The target is a DUF6984 domain-containing protein from the Rhizobium/Agrobacterium group.

Target sequence: MGDAPDWRSLTDNEKRIVKNLLGDELAQPSWEINGYFAREIDEYGSLALMLHNERTSPENGRMRPVASGYFDDDNQKDVMGPMVELILFEQNNVLSELQIFRSDGSPMKKEIDPDGIFLIWRRHAA

Starting minibinder sequence: HIYIIVTQRNGFVTFRAIDDDKNKLANMVVDIDDDEDLEELADVLIDLGDVFDSAEEFFRENFGDLYDLIRRFLRRR

Here is the predicted structure of the unmutated complex.
């Protein structure tokens, strides 16, 4: 099944991922994750994000990363090994995508534990 | 030891530097089309000091296009 799936509510795990990436530092009303639908993009679990009552705007503008983090899905022996990488994007001040990938391109070894996400980077607005 | 981990995907570069005790020395996501992000990356590399001297050759050999984009900001000293 390679077609785009329907929009759905985020799972509790997915919501925790986004909340942990944003933390209190980036909290704002337009980024409150309970207000979003998600659509699966790939087998890593990357998500397109859309506000519940947002009128769909087919915007092809560039997404901007606002937070990122890493997850060790392989009980890594060293921080230099392959890891899961997460990047949260916004577009027009609305969350647009949670991108998930493994740095070596291989399948993930286990489900992401949001409490295990580390080395979190957050972009400051100004 | 200081470990530098760089990944590049879809015009975005994730850059981190950590030490043997897992202290975060640098951590950022760079949009390669954004001069402010490129300048920040260059500033971080300069602030890493001795690690930069060791890593400059690595960047030139392995991330040459990225190195070319940031080197104008590296020459500010």

All structures and binding outcomes described here are computational predictions, and none has been measured.

Trial 1 makes V29->I in the starting binder, which serves as the current lead, and predicted binding is reduced. V29, in the binder's third strand, rests against target P65 and W121. With isoleucine, the binder can no longer be placed reliably on the target. The mutation adds only a methylene group, which suggests that the fit here is sensitive to side-chain shape.

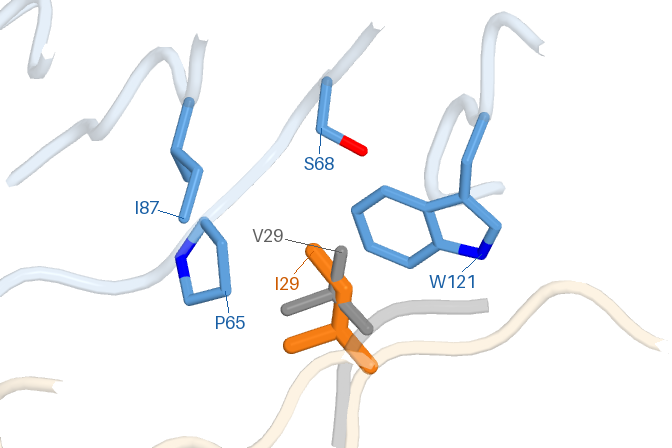
V29->I beside target P65, S68, I87 and W121, with the old side chain in gray, the new one in orange and target residues in blue. The close-ups each come from a single predicted structure, whose polar contacts are dashed; some don't hold up in repeat predictions, and the text doesn't count them.

Trial 2 tests D33->E, and predicted binding is essentially unchanged. Aspartate and glutamate in this binder loop both form a salt bridge with target R62, so the pairing appears to tolerate extra length when the charge is preserved. The current lead keeps D33.

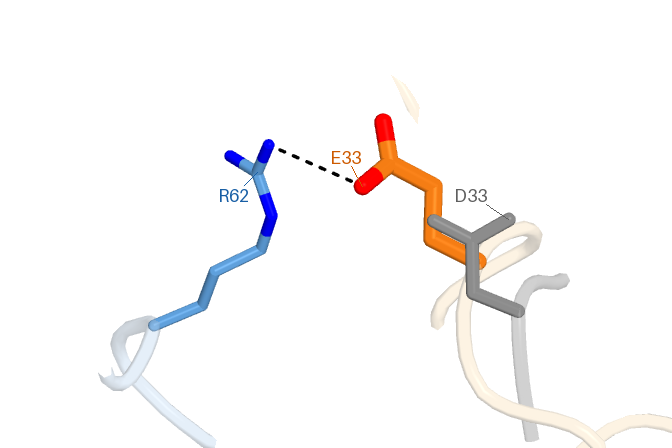
D33->E beside target R62.

Trial 3, T7->Y + I18->R, ranks lower. In the current lead, first-strand T7 hydrogen bonds to target E85, and second-strand I18 lies against target V79 and L119. The mutant has no dependable binding mode. A bulky ring replacing a small polar group could be responsible, as could a charge entering a nonpolar patch.

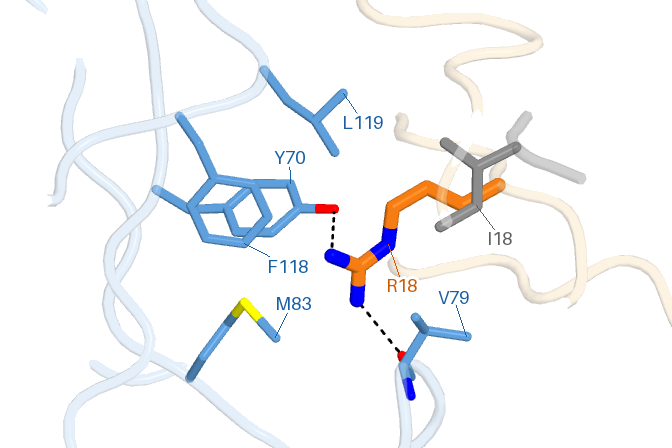
I18->R with target Y70, V79, M83, F118 and L119.

Trial 4 introduces T14->H + M28->T and is computed to be unfavorable. Binder T14, in the second strand, also hydrogen bonds to target E85, whereas M28, in the third, only grazes target W121. The mutant complex is too uncertain to assign contacts. Losing the threonine hydroxyl is a plausible cost, but the two mutations are not separated.

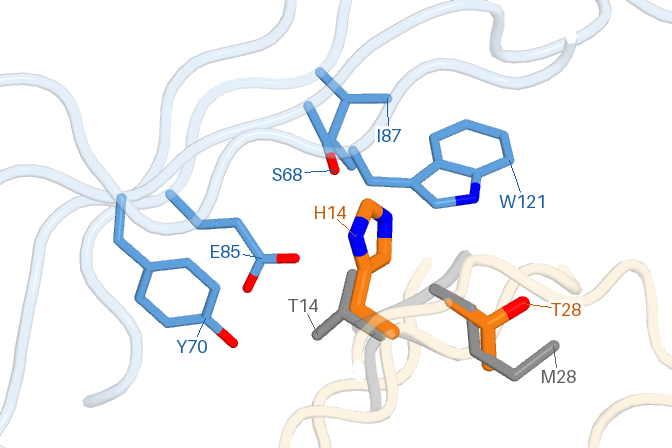
T14->H + M28->T with target S68, Y70, E85, I87 and W121.

In trial 5, with M28->F + V29->A, predicted affinity falls. The pair enlarges a binder residue at the margin of target W121 and shrinks the neighbor that contacts both P65 and W121. No well-defined complex results. Alanine may be too small to cover that surface, although the phenylalanine could also interfere.

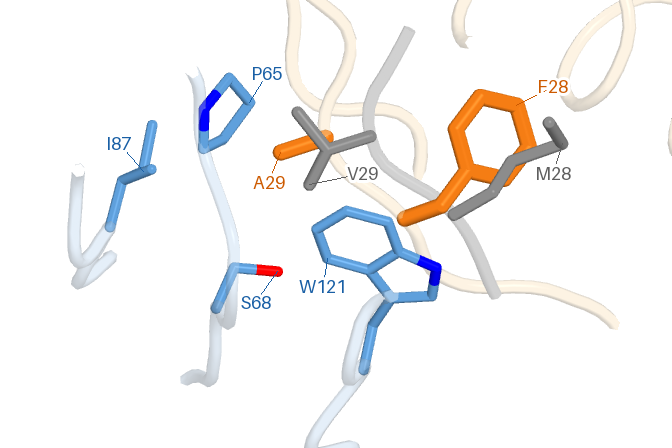
M28->F + V29->A with target P65, S68, I87 and W121.

Trial 6, T7->I + D37->N, is inferior by the score. Isoleucine lacks the hydroxyl that binder T7 offers target E85, and asparagine lacks the charge with which D37, in the binder's first helix, pairs with target R123. The mutant's placement is uncertain, and either polar loss could account for it.

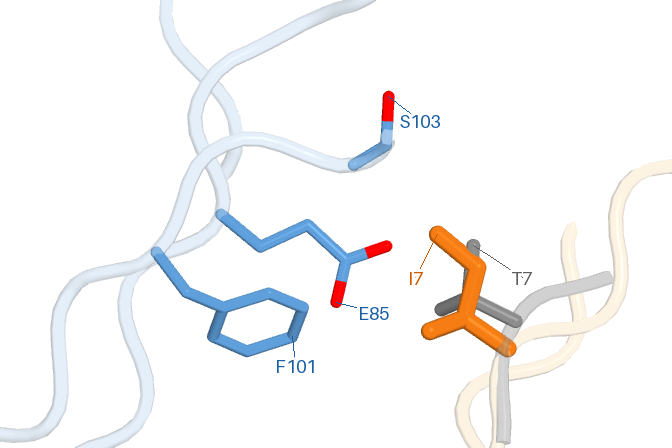
T7->I with target E85, F101 and S103.

Trial 7 makes N10->A and ranks about level with the current lead. The binder's loop asparagine only brushes target Q99, and alanine makes no lasting contact, so this side chain seems to contribute little. The mutation is not retained.

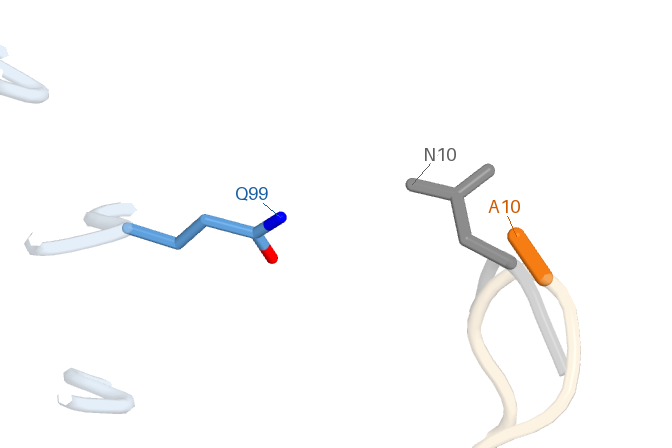
N10->A near target Q99.

Trial 8 tests V29->P, and predicted binding is reduced. Where valine sits against target P65 and W121, proline leaves the binder without a reliable docking arrangement. Proline has no backbone NH and restricts backbone geometry, so it may distort the third strand as well as alter the contact.

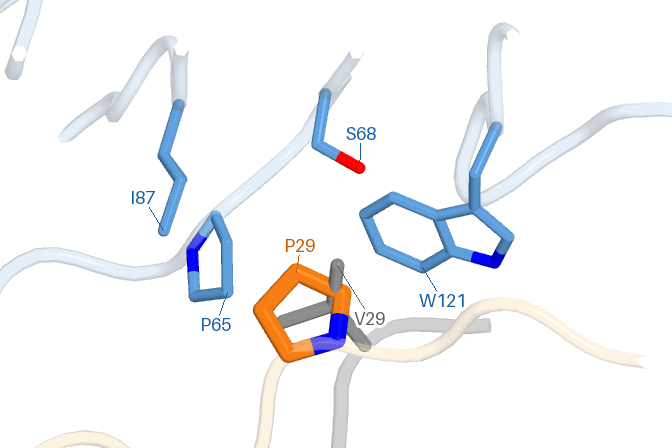
V29->P with target P65, S68, I87 and W121.

Trial 9, K24->R + V29->Y, ranks lower. Binder K24 lies in a loop against target L119, and arginine preserves its charge. Tyrosine is the larger change, bringing an aromatic ring to the site beside target P65 and W121. Crowding there is a reasonable guess, but the mutant complex is too poorly defined to confirm it.

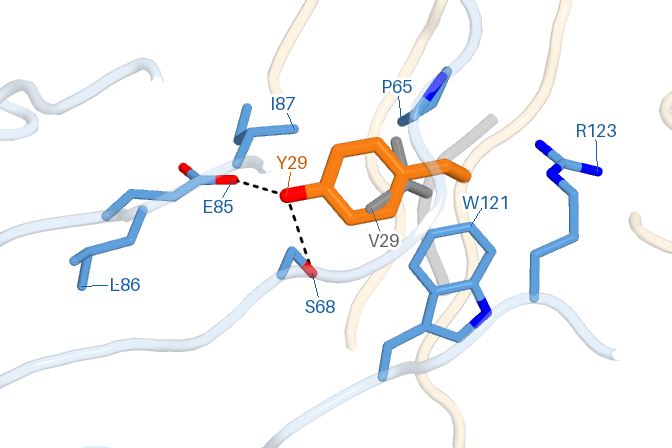
V29->Y with target P65, S68, E85, L86, I87, W121 and R123.

In trial 10, with I5->Y + K24->V, predicted affinity rises sharply. I5, in the binder's first strand, contacts target M80. Tyrosine keeps that contact, reaches target G81 and hydrogen bonds to its backbone. V24 meets target L119 as lysine did, but with a compact, nonpolar side chain. Elsewhere, binder T14 gains contact with target I87, and binder R16 gains hydrogen bonds to the backbone of target V79 and G81. The pair appears to seat the binder better against this target loop, though neither mutation can be credited alone. This design becomes the current lead.

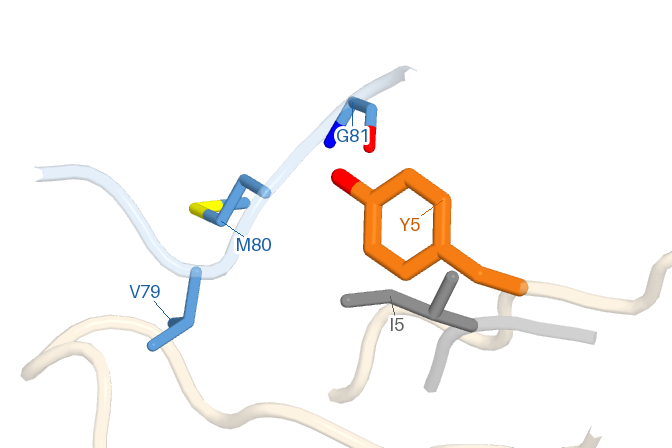
I5->Y with target V79, M80 and G81.

Trial 11 introduces Y5->T + T14->V and is computed to be strongly unfavorable. Binder T5 has a hydroxyl but seems too short to reach target M80 and G81. V14 resembles threonine in shape but cannot hydrogen bond to target E85, and only skims Y70, E85 and I87. Three neighboring interactions also disappear: binder R16 with target G81, binder I18 with target M80, and the salt bridge from binder K22 to target D78. Both reach and polar chemistry probably matter here.

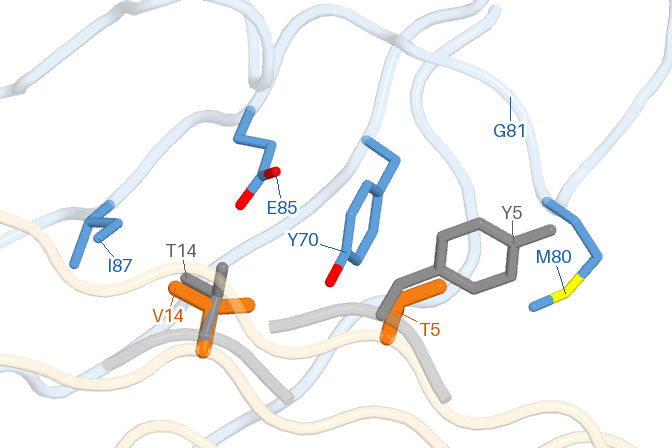
Y5->T + T14->V with target Y70, M80, G81, E85 and I87.

Trial 12, R16->M + D33->Q, is inferior by the score. Methionine in the binder's second strand keeps arginine's contact with target Y70 and adds L119, but cannot donate the hydrogen bonds to the V79 and G81 backbone. Q33 hydrogen bonds to target R62 in place of the salt bridge. Binder Y5 shifts from target G81 to Y70 and M83, and binder K22 loses its salt bridge to target D78. The new contacts apparently do not compensate for those made by the charged residues.

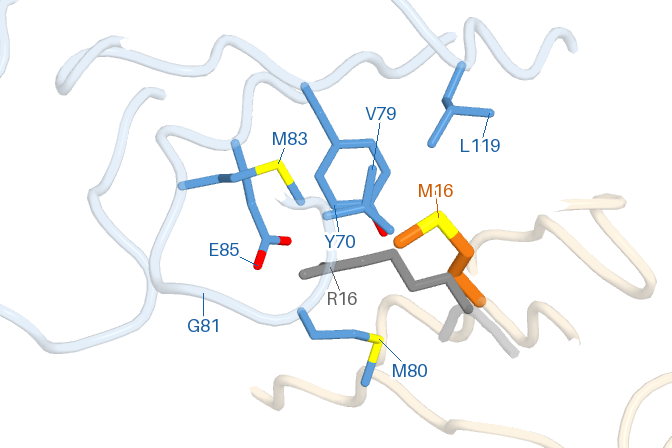
R16->M with target Y70, V79, M80, G81, M83, E85 and L119.

Trial 13 makes R71->E, and predicted binding stays about the same. Neither residue at this position in the binder's third helix engages the target consistently, which may explain why charge reversal is tolerated. A contact between binder N27 and target L119 lapses without evident cost. The current lead keeps R71.

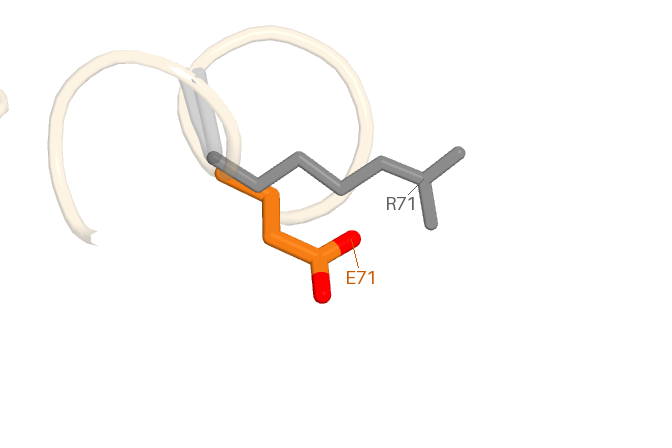
R71->E, with no target residue near enough to draw.

In trial 14, with R16->Q + D33->Y, predicted affinity falls steeply. Binder Q16 still touches target Y70 but makes neither backbone hydrogen bond, and Y33 lies against target R62 with no charge to pair with it. Binder T7 gains packing against target E85, while binder Y5, T14 and I18 lose packing against target G81, E85 and V79, respectively. Glutamine can donate hydrogen bonds, so arginine's length or charge may be what is missing.

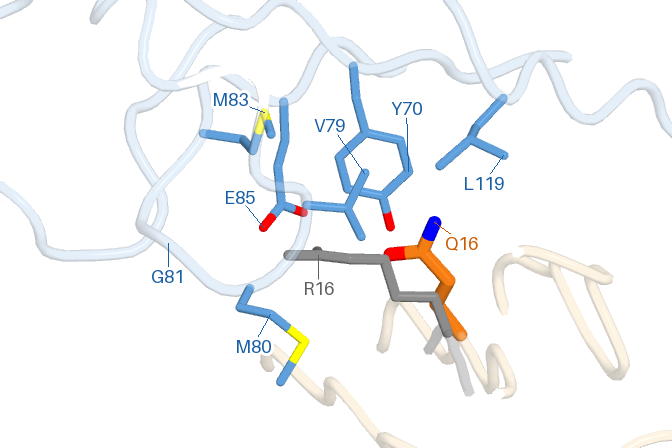
R16->Q with target Y70, V79, M80, G81, M83, E85 and L119.

Trial 15, F12->N + V29->I, ranks lower. F12, in the binder's second strand, spans target P65 and F89, whereas the smaller, polar asparagine reaches only F89. I29 keeps target P65 and W121 and adds S68, but binder T14 loses target I87. Isoleucine can therefore be accommodated in this background, although it was unfavorable alone in trial 1, and both mutations may contribute to the decline.

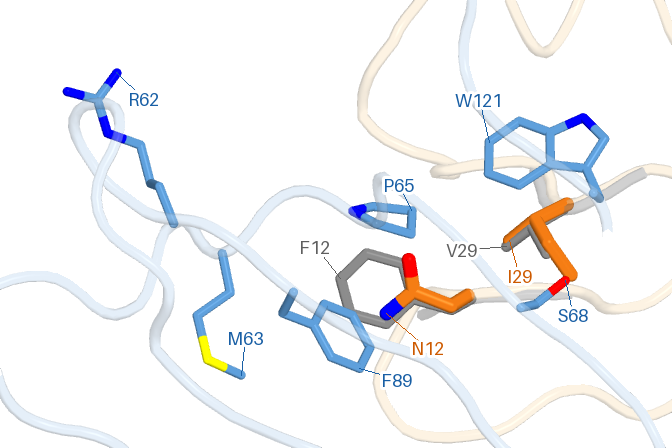
F12->N + V29->I with target R62, M63, P65, S68, F89 and W121.

Trial 16 tests R16->K + I18->W, and predicted binding is greatly reduced. Lysine contacts target Y70 and L119 but does not reproduce arginine's backbone hydrogen bonds, suggesting that charge alone cannot secure them. Binder I18 fits against target V79 and M80, while tryptophan, perhaps too bulky, finds no stable contact. Binder Y5 also disengages from target G81, and binder T14 loses packing against target E85.

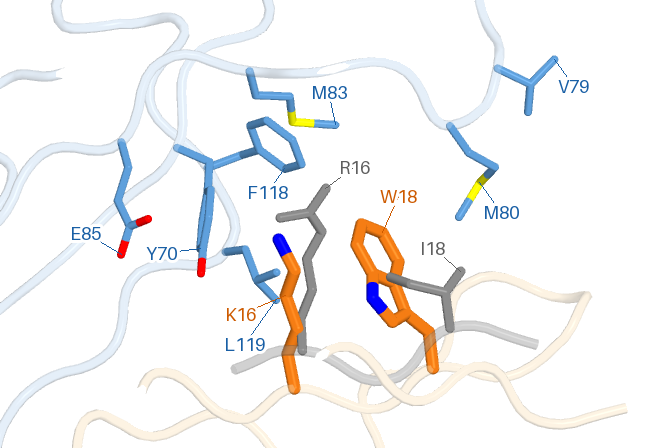
R16->K + I18->W with target Y70, V79, M80, M83, E85, F118 and L119.

Trial 17, F12->W + K22->T, is markedly inferior by the score. Tryptophan retains phenylalanine's contacts with target P65 and F89. Binder K22, in a loop, lies along target D78 and V79 and forms a salt bridge with D78, all of which threonine gives up. Binder T14, I18 and N27 also lose packing against target E85, M80 and L119, respectively. Removing the lysine is the more visible loss, but the larger ring could also shift the strands.

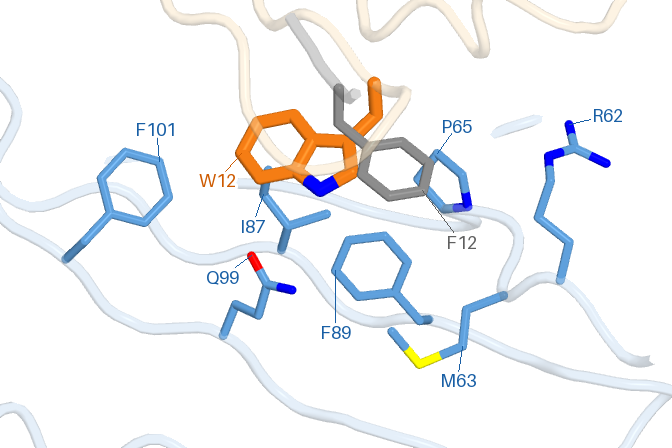
F12->W with target R62, M63, P65, I87, F89, Q99 and F101.

Trial 18 makes F63->Y, and predicted binding is improved. The mutation adds a hydroxyl to a binder loop residue that has no persistent contact with the target before or after, so the contacts do not explain the gain. Y63 joins Y5 and V24 in the current lead.

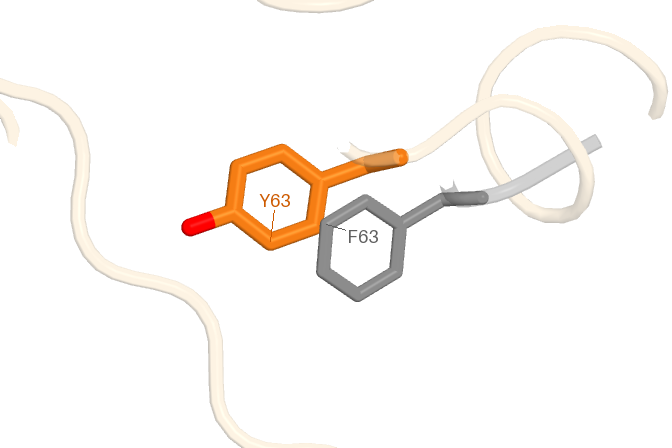
F63->Y, with no target residue near enough to draw.

Trial 19 introduces F12->M + V29->E and ranks far lower. In the current lead, F12 contacts target R62, P65 and F89, and V29 contacts target P65 and W121. The mutant cannot be positioned with confidence. Exchanging a flat ring for a flexible chain while placing a charge against nonpolar residues probably undermines the patch around target P65.

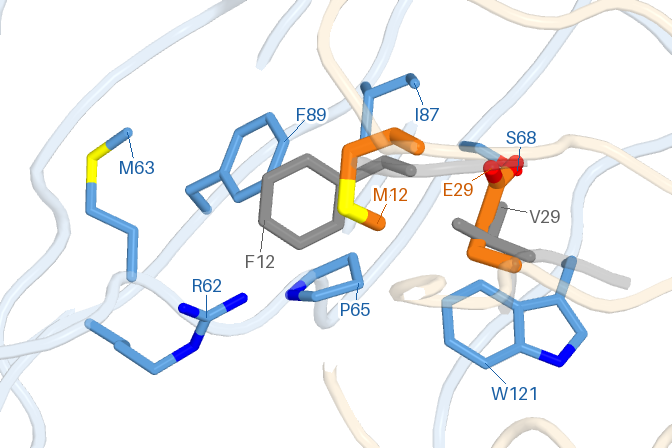
F12->M + V29->E with target R62, M63, P65, S68, I87, F89 and W121.

The best design overall is that of trial 18, which carries I5->Y + K24->V + F63->Y. It ranks far higher than the starting binder, and its interface is predicted with confidence.

Final sequence: HIYIYVTQRNGFVTFRAIDDDKNVLANMVVDIDDDEDLEELADVLIDLGDVFDSAEEFFRENYGDLYDLIRRFLRRR

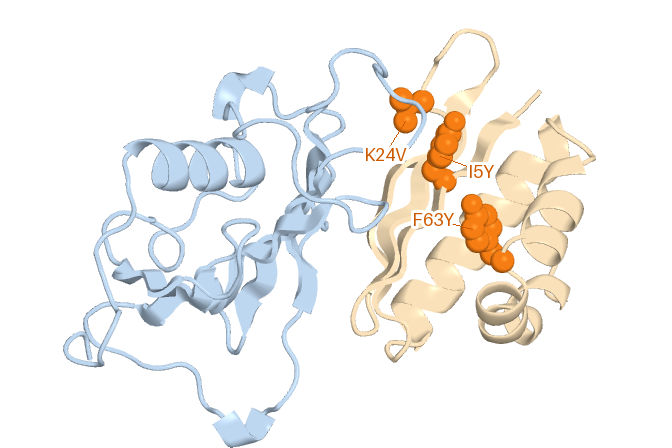
The final complex, with the target in pale blue, the binder in pale orange and the side chains that differ from the start as orange spheres.

The predictions favor a binder that holds the target's D78 to G81 loop through both nonpolar contact and hydrogen bonds. On the binder, this means a tyrosine at position 5 and an arginine at 16 to reach the loop's backbone, Y3 and I18 against target M80, and a lysine at 22 to pair with target D78. A compact nonpolar residue at binder position 24 appears to suit target L119, although valine is tested only together with Y5.

Across the target's strands, the predictions favor small hydroxyl-bearing residues at binder positions 7 and 14 for target E85, phenylalanine at 12 for target P65 and F89, and valine at 29 for target P65 and W121. Complementary charges complete the modelled interface: binder R9 with target D42, binder D31 and D33 with target R62, and binder D37 with target R123. Glutamate serves about equally at binder position 33, the changes tried at 10 and 71 make little difference, and tyrosine is preferred at 63 for unexplained reasons.

The predictions disfavor replacing binder V29 or F12, putting charge or bulk at position 18, removing the hydroxyls at 7 and 14, giving up the backbone hydrogen bonds made by R16, and neutralizing the salt bridges at 22, 33 and 37. Apart from V29, these cautions rest on paired mutations, so the share due to each position remains an inference.